The starting design is a nanobody modelled against an acyl carrier protein from Adhaeribacter, sitting on a largely helical patch with all three CDR loops and part of its framework. Every structure and outcome here is computed, with no binding measurement behind it.

Target sequence: MRPKKVLLNEKSVYNRIKTEWQISEEFPQLKKMPLKKLGVSALEINWLLNTMEGEYQCNIVENNVSLGMPLEDFVHIIMQANGQ

Starting nanobody: QVQLVESGGGSVQAGGSLRLSCAASGNISSILVMGWFRQGPGKEREGVASINTDRGNTYYTDSVKGRFTISQDNAKNTIYLQMNSLKPEDTAMYFCAGLARNRRARSGSRGADYWGRGTQVTVSS

Backbone model:
Amino acid sequence: MRPKKVLLNEKSVYNRIKTEWQISEEFPQLKKMPLKKLGVSALEINWLLNTMEGEYQCNIVENNVSLGMPLEDFVHIIMQANGQ
Amino acid sequence: QVQLVESGGGSVQAGGSLRLSCAASGNISSILVMGWFRQGPGKEREGVASINTDRGNTYYTDSVKGRFTISQDNAKNTIYLQMNSLKPEDTAMYFCAGLARNRRARSGSRGADYWGRGTQVTVSS
Repeated sequence: MRPKKVLLNEKSVYNRIKTEWQISEEFPQLKKMPLKKLGVSALEINWLLNTMEGEYQCNIVENNVSLGMPLEDFVHIIMQANGQ
Repeated sequence: QVQLVESGGGSVQAGGSLRLSCAASGNISSILVMGWFRQGPGKEREGVASINTDRGNTYYTDSVKGRFTISQDNAKNTIYLQMNSLKPEDTAMYFCAGLARNRRARSGSRGADYWGRGTQVTVSS
């Protein structure tokens, strides 16, 4: 039996990503950084998305993810899957 | 412990194909994601393809989409990378890699918890 849907907020998604990908930078343009420039791998993206789908009981469409996209667009994809 | 052993590397002319294999052994139930990194001459190591071992979801870096296909045979604890329409820029050492289910925060690793020794792929023009 899967648990009830857990609500997301944008700040918690950013904090989870910073923790999982060890992003320590606190510069103003972090949200605009392409995923490629953050040093993340295809495996790390897959791991994060799959893990969050299980935790928040959502379905994230991986085909919409590109390494060239800014971090904010990646977060938006996650938020949309949670119904945001 | 997890051991990852690659095979299938070699030399091929541009436009050709190769199929890489990676057999996993040891505590394989601890692996959630498997995939392939590559490192070309003078370049940083990059992740190129991944598969979630539970769900079968795949993700590819943009430069290999449509040309490379990752797959798994769970009975053999093996993943494959079918590489078609190979280009000279695909020349690299290819590493099998894995991510643990209970992944610790990154501690200097560049994208994976478990690593194979690598297999060379050389594409001549």

Numbering runs sequentially along each chain, without an antibody scheme. The binder's Val33, Phe37, Ser50 and Leu99 gather around target Leu43, while CDR1 and CDR3 meet target Trp47. CDR2 hydrogen-bonds to target Asn46, Asn50 and Glu62. Each step alters the parent, the best design so far, and is judged against it.

## Step 1: Leu32 and Ser107

What happens with asparagine in place of both Leu32 and Ser107?

Prediction: The pair is expected to hurt binding. Leu32 in CDR1 rests against target Trp47, while Ser107 in CDR3 only grazes target Gln22. The variant cannot be placed reliably, and neither replacement can be blamed alone.

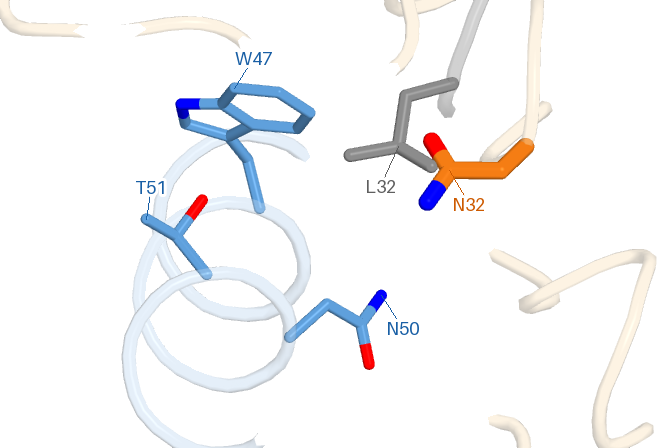
Asparagine (orange) in place of Leu32 (gray), with target Trp47, Asn50 and Thr51 in blue. Each close-up shows one of several predicted models, with close polar atoms joined by dashes; the discussion ignores those that don't recur across predictions.

## Step 2: Tyr59 and Gly108

How about aspartate in place of Tyr59 and serine in place of Gly108?

Prediction: Together they are predicted to diminish binding. Tyr59 in CDR2 covers target Ala42, Ile45 and Val65, whereas Gly108 in CDR3 has no steady partner. No dependable complex emerges, perhaps because a short, charged side chain suits that nonpolar patch poorly.

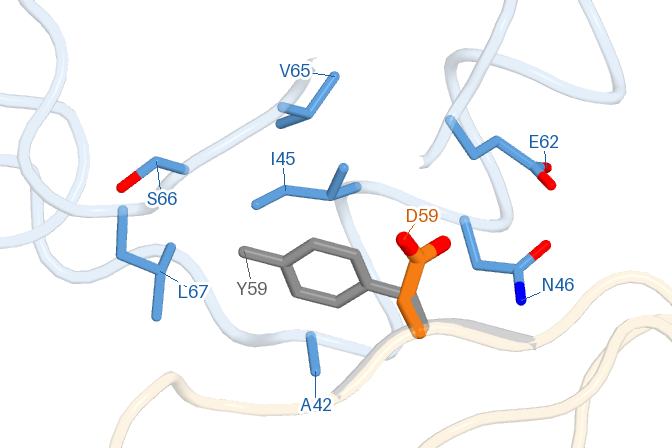
Aspartate in place of Tyr59, overlaid on the parent's pose beside target Ala42, Ile45 and Val65.

## Step 3: Tyr59 and Leu99

What of histidine in place of Tyr59, with glutamate in place of Leu99?

Prediction: This is expected to reduce affinity. Leu99 in CDR3 lies against target Leu43, Glu44 and Trp47, so glutamate could bury a charge beside another acid. Histidine may contribute too, and the variant's placement is uncertain.

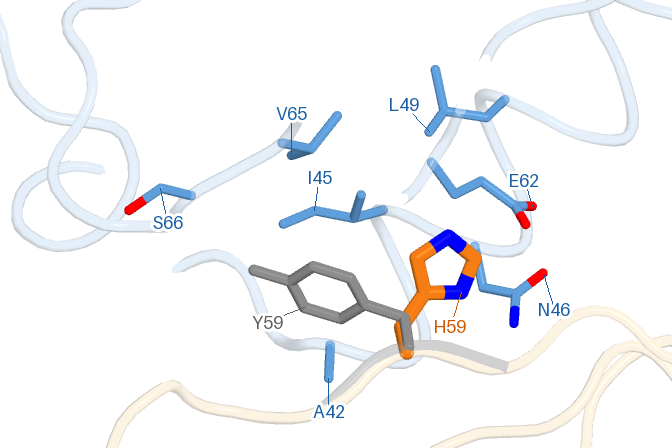
Histidine in place of Tyr59, overlaid on the parent's pose near target Ile45 and Val65.

## Step 4: Ser50

What does tyrosine in place of Ser50 do?

Prediction: It is expected to hurt. This CDR2 serine nestles against target Ala42 and Leu43, hydrogen-bonding to the Ala42 backbone and to Asn46. A ring probably cannot fit, and the model finds no convincing arrangement.

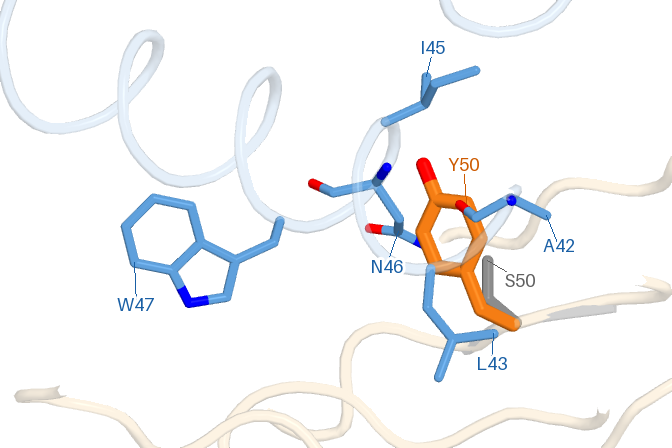
Tyrosine in place of Ser50, overlaid on the parent's pose with target Ala42, Leu43 and Asn46.

## Step 5: Val33 and Ile51

How does the binder fare with isoleucine in place of Val33 and threonine in place of Ile51?

Prediction: The pair is expected to enhance affinity, and both are carried forward. Ile33 in CDR1 touches target Leu43, Asn46 and Trp47, as valine does, and position 51 in CDR2 still only brushes Asn46. Binder Asn52 stops leaning on target Asn50. These contacts do not explain the gain.

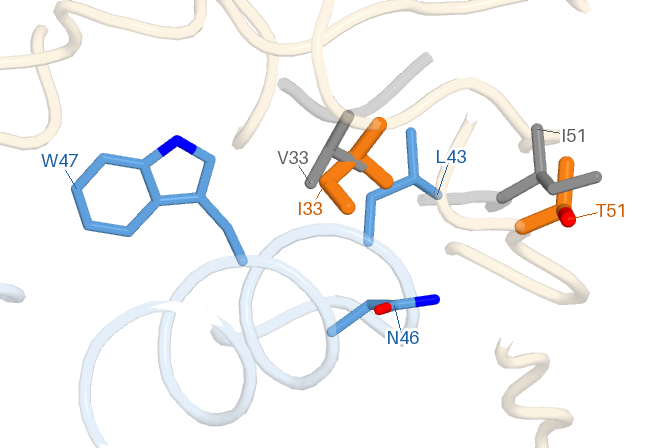
Isoleucine in place of Val33 and threonine in place of Ile51, with target Leu43, Asn46 and Trp47.

## Step 6: Ile33

What follows from histidine in place of Ile33?

Prediction: The replacement is predicted to diminish binding. Isoleucine offers target Leu43 and Trp47 a nonpolar surface, which a polar ring likely matches less well. The new contacts cannot be established.

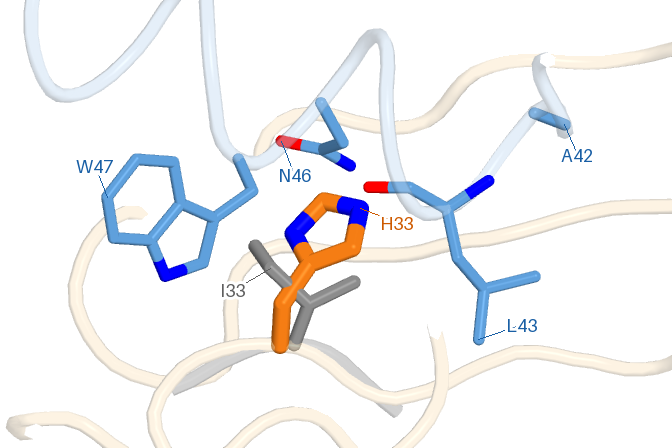
Histidine in place of Ile33, overlaid on the parent's pose by target Leu43 and Trp47.

## Step 7: Tyr59

And tryptophan in place of Tyr59?

Prediction: Tryptophan is expected to reduce affinity. In this parent, tyrosine fits against target Ile45, Asn46, Leu49 and Val65. The variant has no trustworthy placement, suggesting that the double ring is an awkward shape here.

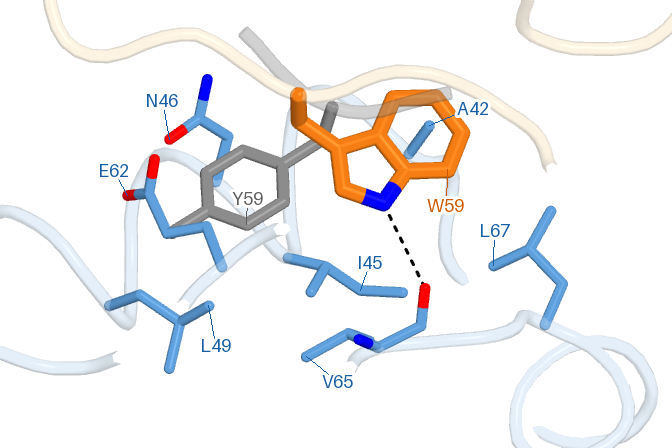
Tryptophan in place of Tyr59, with target Ile45, Asn46, Leu49 and Val65.

## Step 8: Asn57

What comes of lysine in place of Asn57?

Prediction: It is predicted to boost binding greatly and joins the parent. This CDR2 position keeps its backbone hydrogen bond to target Asn46. Lysine also lies along target Glu53 and Glu62, forms a salt bridge with Glu53, and hydrogen-bonds to target Asn59 and the Ile60 backbone. Its reach and positive charge plausibly suit this acidic patch.

Elsewhere, binder Arg106 lets go of target Gly39 and Glu44, while binder Ser107 and Arg110 gain hydrogen bonds to target Gln22 and Trp21, respectively.

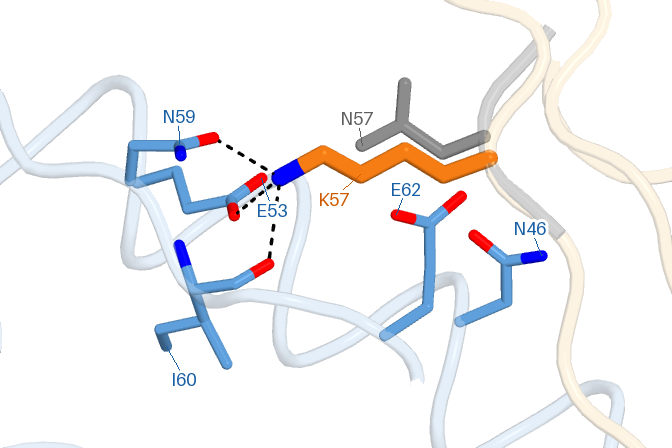
Lysine in place of Asn57, with target Asn46, Glu53, Asn59, Ile60 and Glu62.

## Step 9: Arg106

What is the effect of lysine in place of Arg106?

Prediction: Expected affinity is about the same, so arginine stays. Its backbone hydrogen bond to target Gln22 seems dispensable, since lysine makes no lasting contact from this CDR3 position.

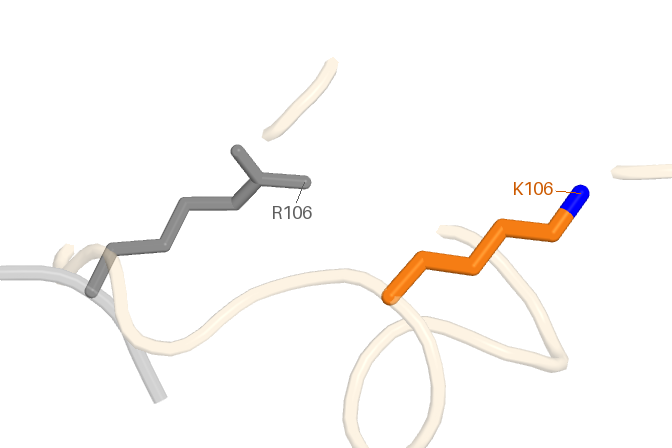
Lysine in place of Arg106, with the parent overlaid on the new pose and no target residue close enough to draw.

## Step 10: Ile33 and Tyr59

What about methionine in place of Ile33 and phenylalanine in place of Tyr59?

Prediction: The combination is expected to hurt badly. The binder sits differently: Met33 keeps target Trp47 but trades Leu43 and Asn46 for Asn50. Phe59 meets target Leu43 and Asn46, abandoning Ile45, Leu49, Glu62 and Val65. The longer chain, the missing hydroxyl or both could be responsible.

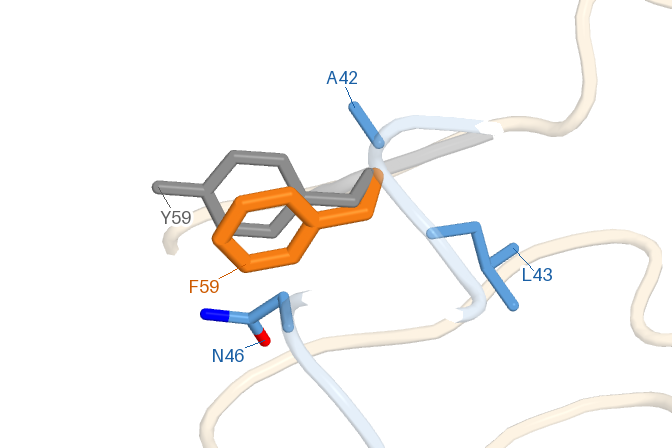
Phenylalanine in place of Tyr59, with the parent overlaid on the new pose near target Ala42, Leu43 and Asn46.

## Step 11: Gly108

How does threonine in place of Gly108 fare?

Prediction: Predicted binding is essentially unchanged, and glycine remains. Either residue merely skims target Gln22, so the added side chain apparently finds little to grip.

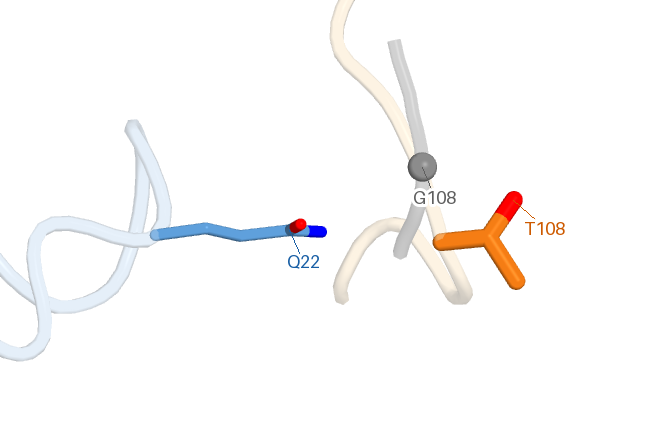
Threonine in place of Gly108, with target Gln22.

## Step 12: Gly56

And threonine in place of Gly56?

Prediction: This is expected to reduce affinity. Glycine's faint contact from CDR2 with target Glu62 disappears. In CDR3, Arg106 regains target Trp21 and Gly39, while binder Ser107 and Arg110 lose hydrogen bonds. The cause is unclear, though CDR2 may need glycine's flexibility.

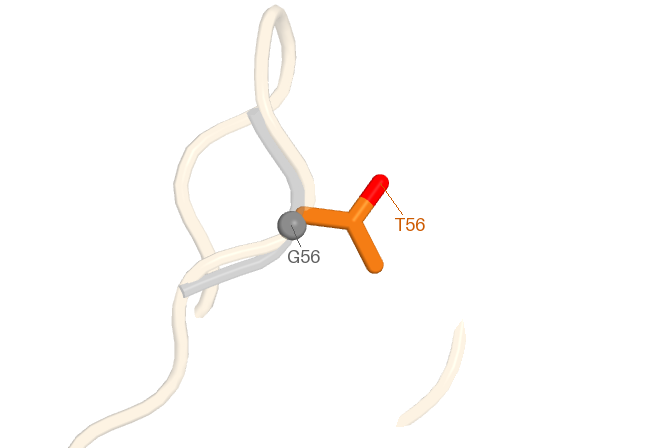
Threonine in place of Gly56, with no target residue close enough to draw.

## Step 13: Leu32

What does asparagine in place of Leu32 do alone?

Prediction: It is expected to make little difference, and leucine stays. Packing against target Trp47 and Asn50 fades to a light touch, and binder Ser107 loses its bond to target Gln22. Step 1's setback may therefore stem from position 107 or the pairing, although the parent differs.

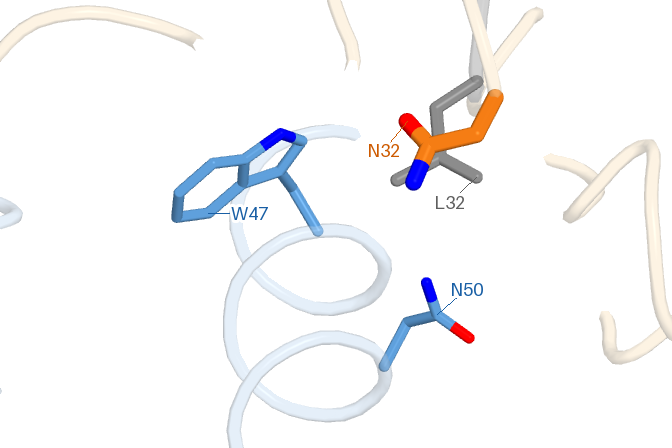
Asparagine in place of Leu32, with target Trp47 and Asn50.

## Step 14: Ser50

What happens with threonine in place of Ser50?

Prediction: Threonine is predicted to diminish binding sharply. It retains a hydroxyl that might bond to target Ala42 and Asn46 as serine does, yet no reliable complex results. Taken with tyrosine's outcome, this suggests too little room for even an extra methyl group.

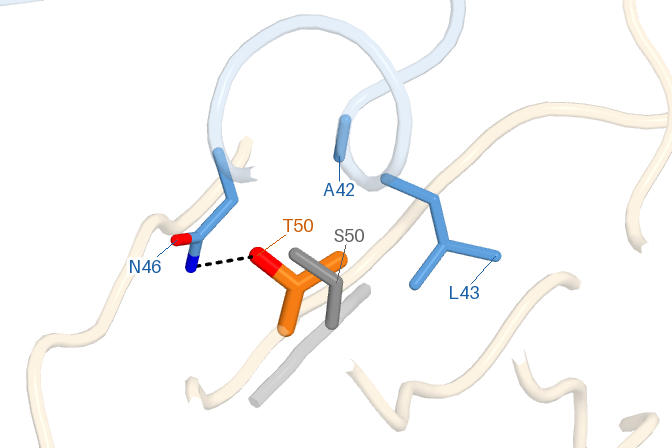
Threonine in place of Ser50, with target Ala42, Leu43 and Asn46.

## Step 15: Gly35 and Arg103

What of arginine in place of Gly35, with lysine in place of Arg103?

Prediction: These are expected to reduce affinity severely. Gly35 in CDR1 just reaches target Leu43, and Arg103 in CDR3 rests on target Trp47. Arginine might crowd Leu43, but the variant's placement is unresolved and the two effects cannot be separated.

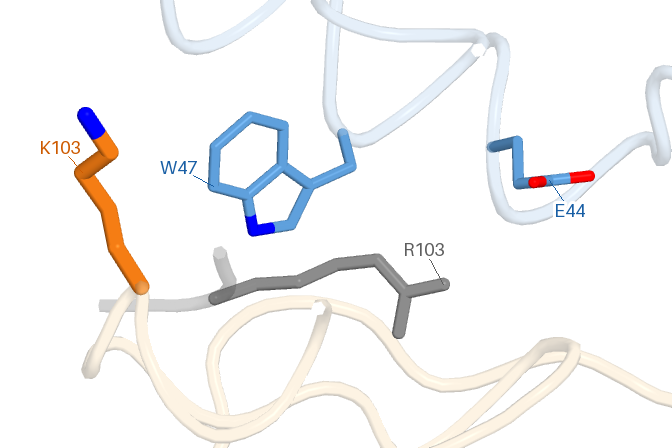
Lysine in place of Arg103, overlaid on the parent's pose near target Glu44 and Trp47.

## Step 16: Ile33 and Thr58

How about valine in place of Ile33 and serine in place of Thr58?

Prediction: The pair is expected to help and is kept. Val33 preserves the packing against target Leu43, Asn46 and Trp47, and Ser58 in CDR2 the backbone bond to target Glu62. Binder Asn52 moves its hydrogen bond from target Asn50 to Asn46, and both it and Ser50 now press against Asn46. That closer fit may explain the gain, but neither replacement earns sole credit.

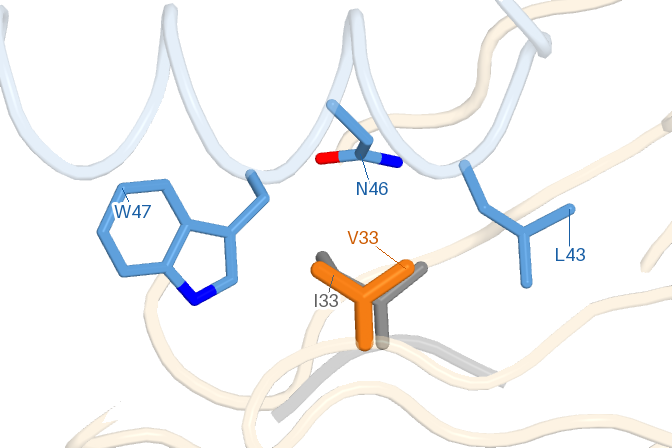
Valine in place of Ile33, with target Leu43, Asn46 and Trp47.

## What the target wants

The best design comes from step 16 and is predicted to bind far better than the start. It carries threonine in place of Ile51, lysine in place of Asn57 and serine in place of Thr58.

Final sequence: QVQLVESGGGSVQAGGSLRLSCAASGNISSILVMGWFRQGPGKEREGVASTNTDRGKSYYTDSVKGRFTISQDNAKNTIYLQMNSLKPEDTAMYFCAGLARNRRARSGSRGADYWGRGTQVTVSS

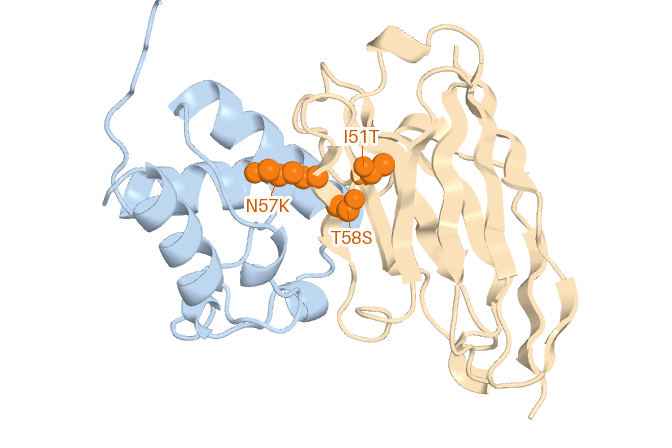
The whole final complex, target pale blue and binder pale orange, with side chains that differ from the start as orange spheres.

The predictions favor nonpolar cover for target Leu43 and Trp47, supplied by binder Val33, Phe37 and Leu99, with valine or isoleucine at position 33. In CDR2 they favor a small serine at 50, bonding to target Ala42 and Asn46, and tyrosine at 59, spanning target Ile45, Leu49 and Val65. The clearest single gain is a long, positive lysine at 57, reaching target Glu53 and Glu62.

They argue against enlarging binder Ser50 or Gly56, or using histidine at 33 or tryptophan at 59. Other replacements of Tyr59, methionine at 33 and charges at 35 or 99 also look unfavorable, though only paired replacements support this. Binder positions 32, 106 and 108 tolerate the single replacements tried, with no predicted benefit.